# Editing a minibinder against bacterial ribosomal protein uL10

Target, large ribosomal subunit protein uL10 from bacteria: MDRATKEARVDYLREALSSAESVILTGVSGLTVAEVSDLRGKLHEAGVNYKVVKNTLAKLAIRDGDMNVIADDFKGPTAIAWSDDPVAPAKILKNFQKDLEKFEIKAGFNAGNRLDLDQIKALADLPSLDELRSQLLGTIEGVTGKLLAQVNAPASNLVGVLQAKIDKDKEAA

Starting design, a minibinder of 65 residues: GPMSPEARAARARLRELKRRVKNGEFDDNPDDAYIELINLVKKIYGDIDDDDYDDFFDAFDDLFD

A model of the two together, with the target as the first chain:
């Protein structure tokens, strides 16, 4: 692969990932084409992109930004799921892993923070962005814009909410 | 030393995979070829580092010209 082609692929990944609200890394080793095709279809129905990547190029694409916190998670054969919906990738990948235990979820990135598997599972339990917007508009008029800004904003707020839910779930167990 | 029967079969499948790519079987979904490649490479070589996987990906990228 020549230098110009490498640079173009790195630029593509940098642009695609920098605009994403949610990014999740998965393993692909040991999956059949039929299994990956099934997952790809489910992700496509939800508007989630999914692509097998070269780890060295993906690491270059994220090196100079906030996403560099997941650089070390690009080990072994990797695919990236990403979307403008902060929850859809987590929901679909968690449900897929429930049906296929060998499927590996490596890490995620949301709102400037690395997500571990527990945080990804907690993210998967949140309402979809569209569902949350509908619920807020239908429930409380005066709070709608402020809550949506907190949910939609990248920020430590979402990670803090996820961690609080994880902590609460562990105490209730 | 001699190659295991499993590795020999995987090398034959890798040569066949290369032919299938050249014949356009994966033009609509190139990632399917990479999935098969990843699994065959693991059978032949075991766990290999990311630089070696990149070399295999580069070789398959050239087939999609």
């Amino acid at each position: 692969m020549d230098r110009a082609t490498k640079e173009a692929r790195v630029d593509y990944l940098r642009e695609a990932l920098s605009s994403a609200e949610s990014v999740i890394l998965t393993g692909v080793s040991g999956l059949t084409v039929a299994e990956v095709s099934d997952l790809r279809g489910k992700l496509h129905e939800a508007g989630v992109n999914y692509k097998v990547v070269k780890n060295t190029l993906a690491k270059l694409a994220i090196r100079d930004g906030d996403m560099n916190v997941i650089a070390d998670d690009f080990k072994g054969p990797t695919a990236i799921a990403w979307s403008d919906d902060p929850v859809a990738p987590a929901k679909i990948l968690k449900n897929f892993q429930k049906d296929l235990e060998k499927f590996e979820i490596k890490a995620g990135f949301n709102a400037g923070n690395r997500l571990d598997l527990d945080q990804i599972k907690a993210l998967a339990d949140l309402p979809s962005l569209d569902e949350l917007r509908s619920q807020l508009l239908g429930t409380i008029e005066g709070v709608t814009g402020k809550l949506l800004a907190q949910v939609n904003a990248p920020a430590s707020n979402l990670v803090g909410v996820l961690q609080a839910k994880i902590d609460k779930d562990k105490e209730a167990a | 030393g001699p190659m295991s029967p499993e590795a020999r079969a995987a090398r034959a499948r890798l040569r066949e995979l290369k032919r299938r790519v050249k014949n356009g079987e994966f033009d609509d979904n190139p990632d399917d070829a990479y999935i098969e490649l990843i699994n065959l490479v693991k059978k032949i070589y075991g766990d290999i580092d990311d630089d070696d996987y990149d070399d295999f990906f580069d070789a398959f990228d050239d087939l999609f010209d």

The site on the target combined a hydrophobic patch (Val28, Val33, Val36 and Val52) with the basic side chains of Arg9, Arg40, Lys51 and Lys54. Target loops added Pro77 and accessible backbone groups at Gly30, Leu31 and Gly76. The binder laid helix 2 across the valines and helix 3 along the region around target Lys54. All structures and binding effects described here were predicted by a model, and none is an experimental result.

Each variant was made from the baseline, meaning the best design up to that point, and compared with it. Edits always refer to binder positions.

## Salt bridges to target Arg40 and Lys54

D32N changed an aspartate in helix 2 that rested against target Val33 and formed a salt bridge with target Arg40. Predicted binding was essentially unchanged, and the starting design remained the baseline. The asparagine still lay against Val33 and now hydrogen-bonded to Arg40. A neutral side chain of the same size could apparently stand in for the charged one while it held the same partner.

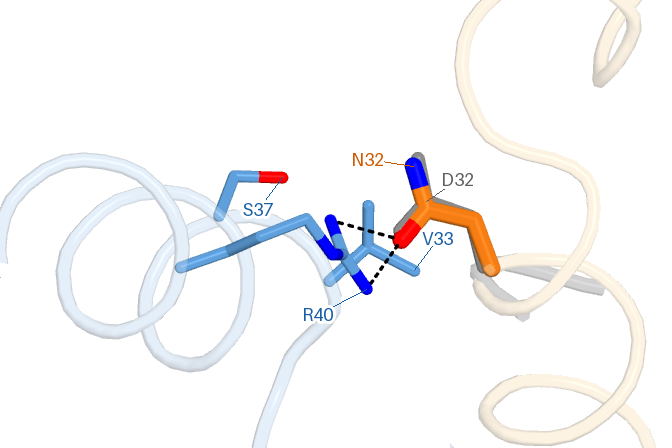
D32N beside target Val33, Ser37 and Arg40, with the old side chain in gray, the new one in orange and target residues in blue. These views use one predicted model apiece and draw its polar contacts as dashes; the text counts only contacts that most of the models share.

D58S shortened a helix 3 aspartate that was paired with target Lys54. The edit was predicted to be harmless, though it brought no gain and was not kept. The serine hydrogen-bonded to that lysine, binder Asp61 formed a new salt bridge with it, and binder Asp54 gained a hydrogen bond to the backbone of target Thr56. The neighboring acids probably made up for the lost charge.

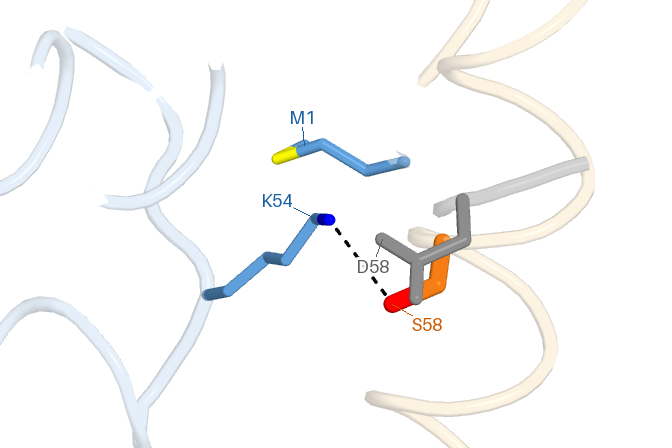
D58S with target Met1 and Lys54.

## Helix 2 and the valine patch

N29Q+E36L altered a loop asparagine that only grazed target Arg40 and a helix 2 glutamate that lay against target Val33. Predicted affinity increased, and this variant became the baseline. The longer binder Gln29 settled against Arg40, while binder Leu36 kept the contact with Val33. Better reach toward the arginine or the removal of a charge beside the valine could each have helped, but the edits came together and neither could be credited alone.

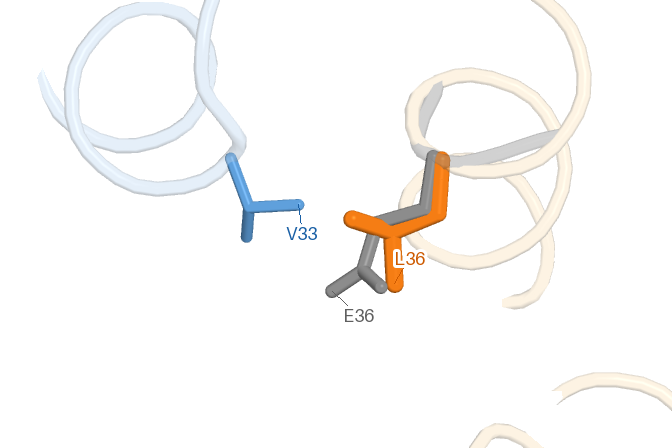
E36L with target Val33.

I35N+N39S replaced an isoleucine that packed against target Val36 and an asparagine that hydrogen-bonded to the backbone of target Gly30 and Leu31. By the model, the variant was far less likely to bind, and it was dropped. It could not be placed on the target with any confidence, so there were no new contacts to interpret. A polar amide is a poor match for a valine patch, and serine may have been too short to reach the loop backbone. Either edit, or both, could have caused the loss.

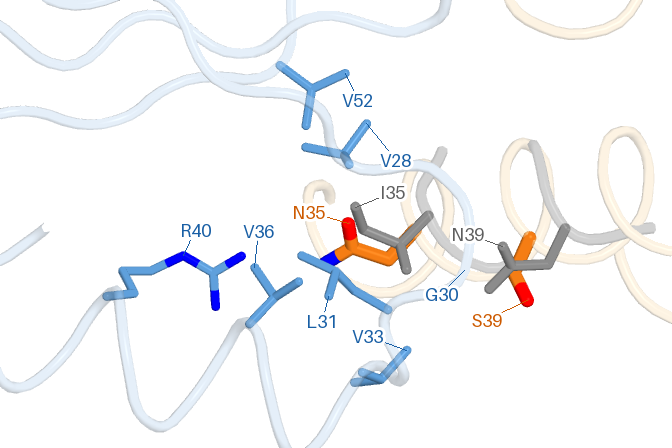
I35N+N39S laid onto the earlier design's pose, with target residues including Gly30, Leu31, Val33, Val36 and Val52.

## The target's N-terminal region and Val52

D61Y put an aromatic ring in place of a helix 3 aspartate that formed a salt bridge with target Arg9. It was predicted to weaken binding and was not kept. The tyrosine made only glancing contact with the arginine, and binder Asp50 lost its hydrogen bond to target Asn55. Binder Tyr34, Asn39 and Phe57 gained packing against target Val52, Gly30 and Met1, respectively, but this apparently did not repay the loss of the charge pair.

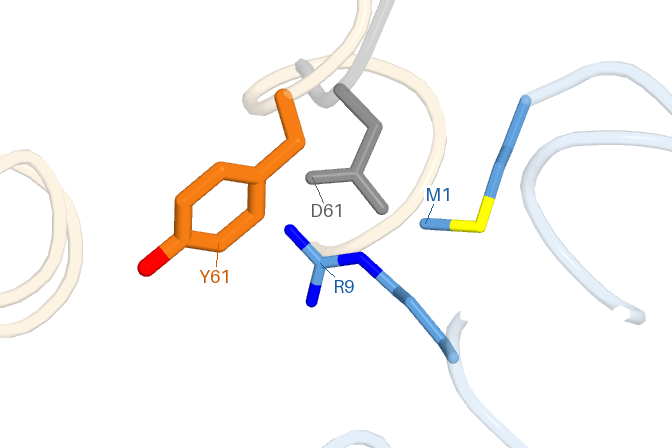
D61Y with target Met1 and Arg9.

Y34F+D65E removed the hydroxyl from a helix 2 tyrosine that brushed target Val52 and lengthened the binder's terminal aspartate, which had no lasting target contact. Predicted affinity stayed about level, so the baseline stood. Binder Phe34 still only brushed Val52, and binder Glu65 just reached target Met1, Asp2 and Thr5. Elsewhere, binder Tyr53, Phe57 and Asp58 gained packing, while the Asp50 hydrogen bond to target Asn55 and the packing of Asp54 against target Thr56 were lost. Both edited positions seemed too peripheral for such mild changes to matter.

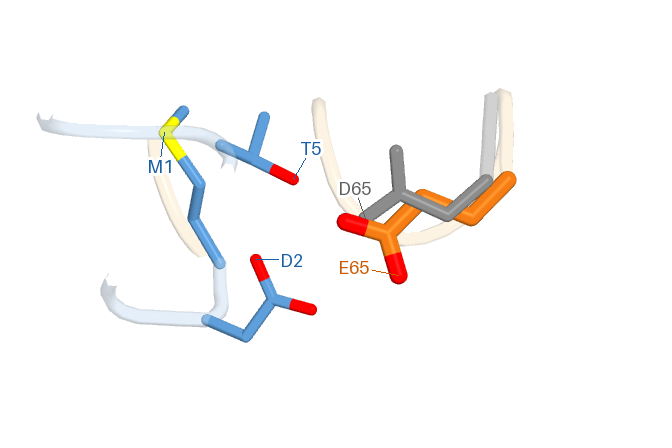
D65E with target Met1, Asp2 and Thr5.

## Acids facing target Arg40 and Arg9

D32S placed a smaller side chain where the aspartate touched target Val33 and paired with target Arg40. Predicted binding was greatly reduced, and the edit was discarded. The serine held no stable contact with the target. Binder Gln29 also came away from Arg40, binder Asp31 left target Lys51 to pair with that arginine, and binder Asp50 lost its bond to target Asn55. Since asparagine had been tolerated here, the likely problem was less the missing charge than the failure to reach Arg40, which rearranged the neighboring contacts.

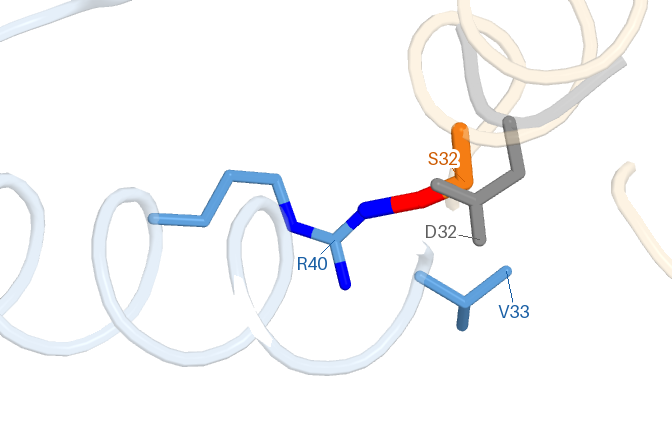
D32S with target Val33 and Arg40.

D61E+D62E lengthened two helix 3 aspartates, the first paired with target Arg9 and the second without a regular partner. The pair was predicted to be harmless and was not carried forward. Binder Glu61 kept the salt bridge and packed against target Met1 and Arg9, while binder Glu62 skimmed Met1. Set beside D61Y, this suggested that position 61 benefited from an acid of either length. The bond from binder Asp50 to target Asn55 disappeared here too, so losing it was not necessarily costly.

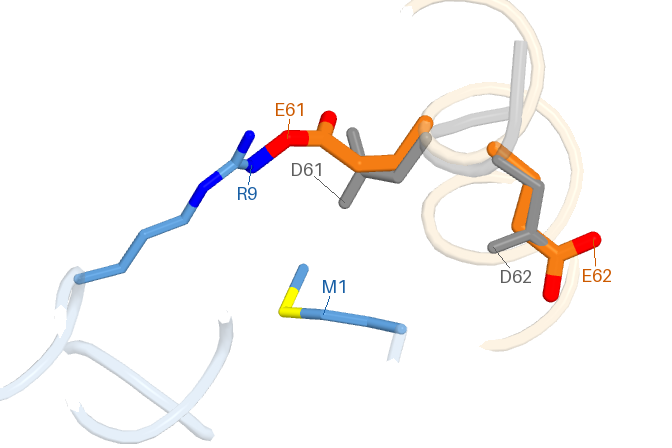
D61E+D62E with target Met1 and Arg9.

## The binder's loop and tail

D27Q neutralized an aspartate in the loop before helix 2 that had no persistent contact with the target. The edit was predicted to be helpful and joined N29Q+E36L in the baseline. The glutamine did not engage the target either, so the contacts did not explain the gain. An effect on loop shape or local charge was possible but untested.

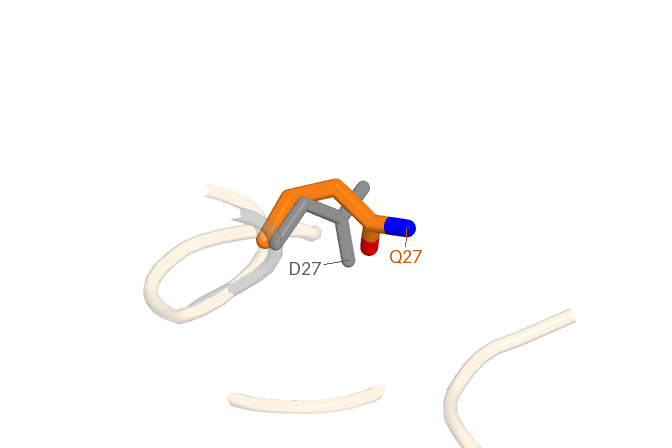
D27Q, with no target residue near enough to be drawn.

D65Q made the same substitution at the binder's C-terminus, where the aspartate likewise had no steady partner. Predicted binding was about the same, and the baseline kept Asp65. The glutamine also stayed free of the target, as might be expected of a loose chain end.

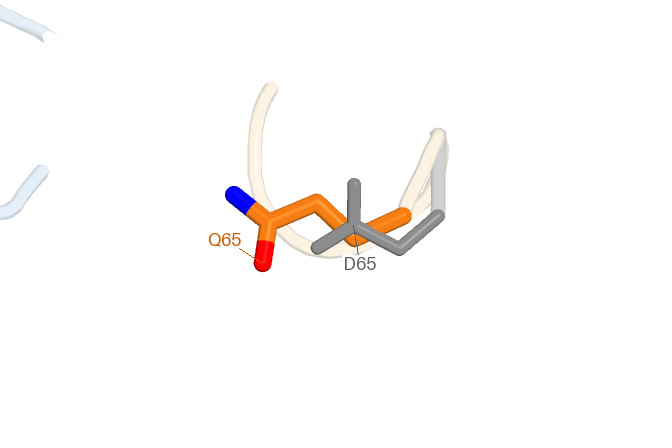
D65Q, with no target residue in drawing range.

## Contacts with target Lys51, Val52 and Pro77

D31E added a methylene to a helix 2 aspartate that formed a salt bridge with target Lys51, packed against target Val52 and hydrogen-bonded to that valine's backbone. Predicted affinity decreased, and the edit was rejected. The glutamate preserved both Val52 contacts but paired with target Arg40 in place of Lys51. With the charge unchanged, length was the likely issue: the shorter acid seemed better placed to hold the lysine.

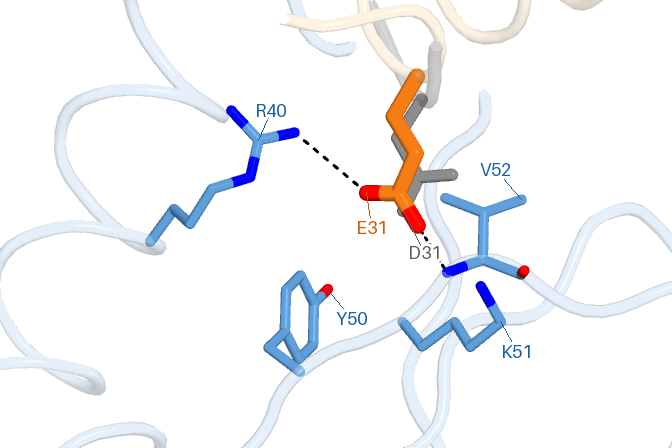
D31E with target Arg40, Tyr50, Lys51 and Val52.

Y53M exchanged a helix 3 tyrosine that leaned on target Pro77 for a flexible, nonaromatic side chain. It was predicted to strengthen binding and was added to the baseline. The methionine had no consistent contact with the target, so the contacts did not account for the result. Removing the bulky ring may have let the helices sit more comfortably, though this remained a guess.

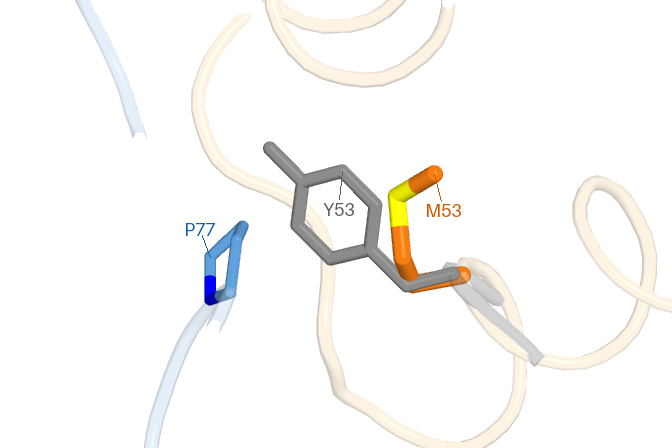
Y53M with target Pro77.

## The target loops at Ser29 and Gly76

K42Q+D65Q changed a helix 2 lysine that lightly touched target Ser29, together with the unengaged terminal aspartate. By the model, the variant was about as likely to bind as the baseline, and it was not adopted. Binder Gln42 hydrogen-bonded to Ser29, but binder Ile38 lost its packing against the same serine, and Gln65 found no partner. The gain and the loss at Ser29 may have offset each other.

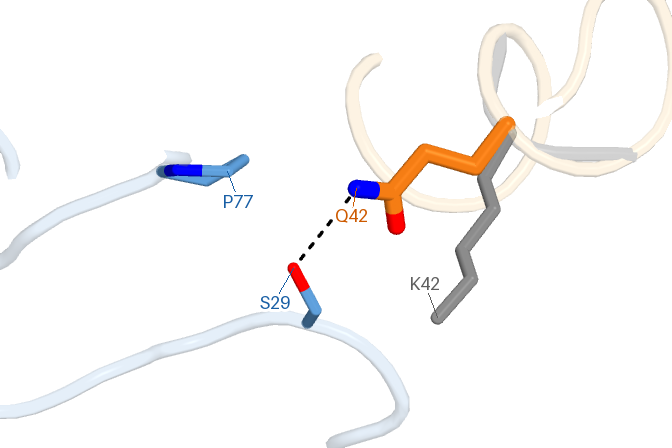
K42Q with target Ser29 and Pro77.

K42H+D50F changed the same lysine along with a helix 3 aspartate that packed against target Asn55 and hydrogen-bonded both to it and to the backbone of target Gly76. The combination was predicted to be very harmful and was dropped. Binder His42 made no stable target contact and Phe50 only grazed Gly76, although binder Ile35 gained packing against target Val28. D50F was the more plausible cause, because a phenyl ring cannot replace those hydrogen bonds and position 42 had tolerated glutamine. Neither edit was tried alone, however.

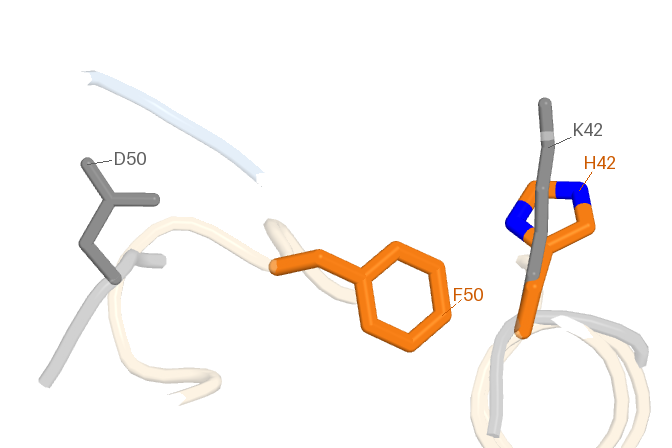
K42H+D50F, with the old binder laid onto the new pose and no target residue close enough to be drawn.

## Around target Val33, and the binder's tail

D32E lengthened the aspartate that sat against target Val33 and paired with target Arg40. Predicted binding was reduced, so the baseline kept Asp32. The glutamate stayed against Val33 but hydrogen-bonded to target Ser37 and gave up the arginine. Binder Asp31 again moved from target Lys51 to Arg40, and binder Ile35 gained contact with target Val28. Taken together, the asparagine, serine and glutamate variants suggested that position 32 needed a polar group at aspartate's length to hold Arg40 and leave Asp31 free for Lys51.

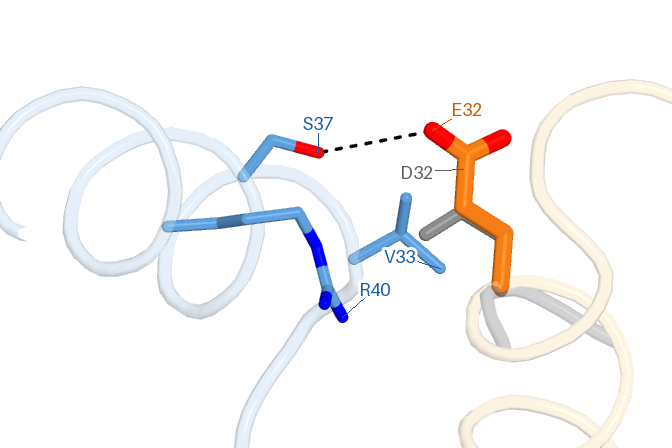
D32E with target Val33, Ser37 and Arg40.

D65Q was tried alone again, now on the baseline carrying Met53, where the terminal aspartate still lacked a firm target contact. Predicted affinity was essentially unchanged, and the edit was left out. The glutamine remained unengaged, which supported the view that the tail contributed little.

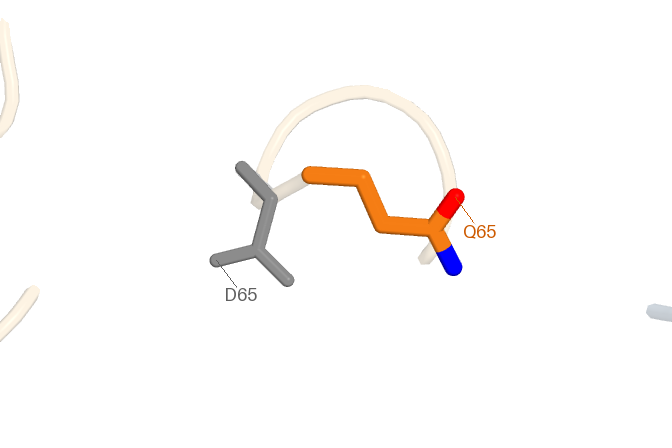
D65Q, with no target residue near enough to appear.

L36Q put a polar amide in place of the helix 2 leucine resting on target Val33. The edit was predicted to be harmless, and the baseline retained leucine. The glutamine packed against the same valine, as glutamate and leucine had before it. A fully hydrophobic side chain therefore seemed unnecessary, and the earlier gain from N29Q+E36L may have come from Gln29, from losing the charge at position 36, or from both.

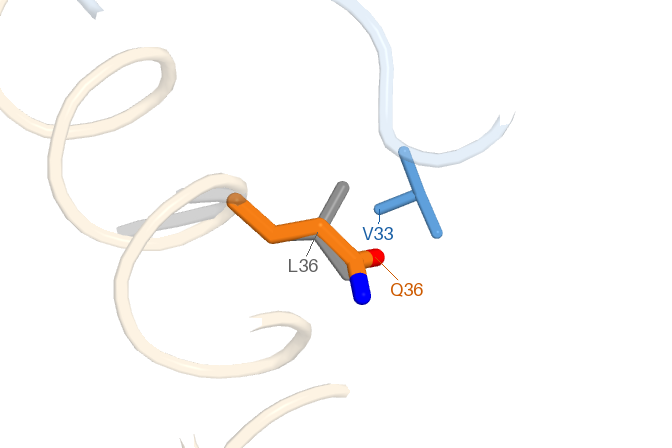
L36Q with target Val33.

## The interface as a whole

The best design carried D27Q+N29Q+E36L+Y53M. By the model, it was far more likely to bind than the starting design, and its interface was predicted with confidence.

Final sequence: GPMSPEARAARARLRELKRRVKNGEFQDQPDDAYILLINLVKKIYGDIDDDDMDDFFDAFDDLFD

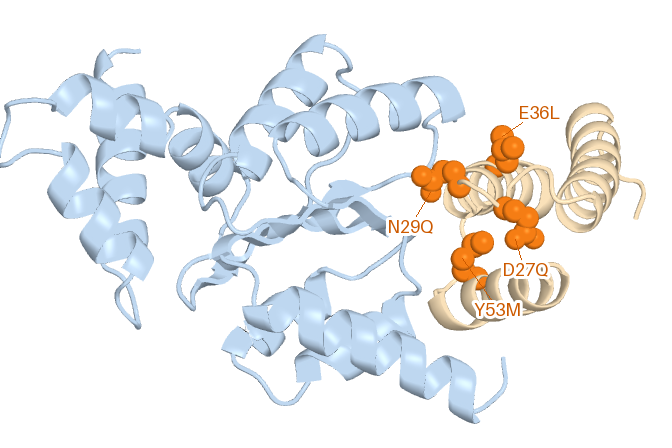
The whole final complex, with the target in pale blue, the binder in pale orange and the side chains that differ from the start as orange spheres.

On binder helix 2, the predictions favored a hydrophobic center flanked by short polar side chains. Ile35 covered target Val36 and Val52, Ile38 met target Ser29 and Pro77, and Asn39 bonded to the backbone of target Gly30 and Leu31, although positions 35 and 39 were tested only together and 38 not at all. Position 31 did better with aspartate for target Lys51, and position 32 with aspartate or asparagine for target Arg40. Leucine and glutamine served about equally at position 36, in designs with Gln29 resting on that arginine.

On helix 3, the favored design kept Asp50 and Asp54 for hydrogen bonds to target Asn55, Gly76 and Thr56, and Phe57 for packing against target Val52 and Lys54. Either acid at position 61 suited target Arg9, while position 58 tolerated serine. The predictions also preferred glutamine at binder position 27 and methionine at 53, for reasons the contacts did not reveal.

The changes to avoid, according to the model, were lengthening the acids at binder positions 31 and 32, shrinking 32 to serine, replacing the acid at 61 with tyrosine, and the pairs I35N+N39S and K42H+D50F. Around target Arg40 and Lys51 in particular, predicted binding depended on side chain length, and a matching charge was not enough.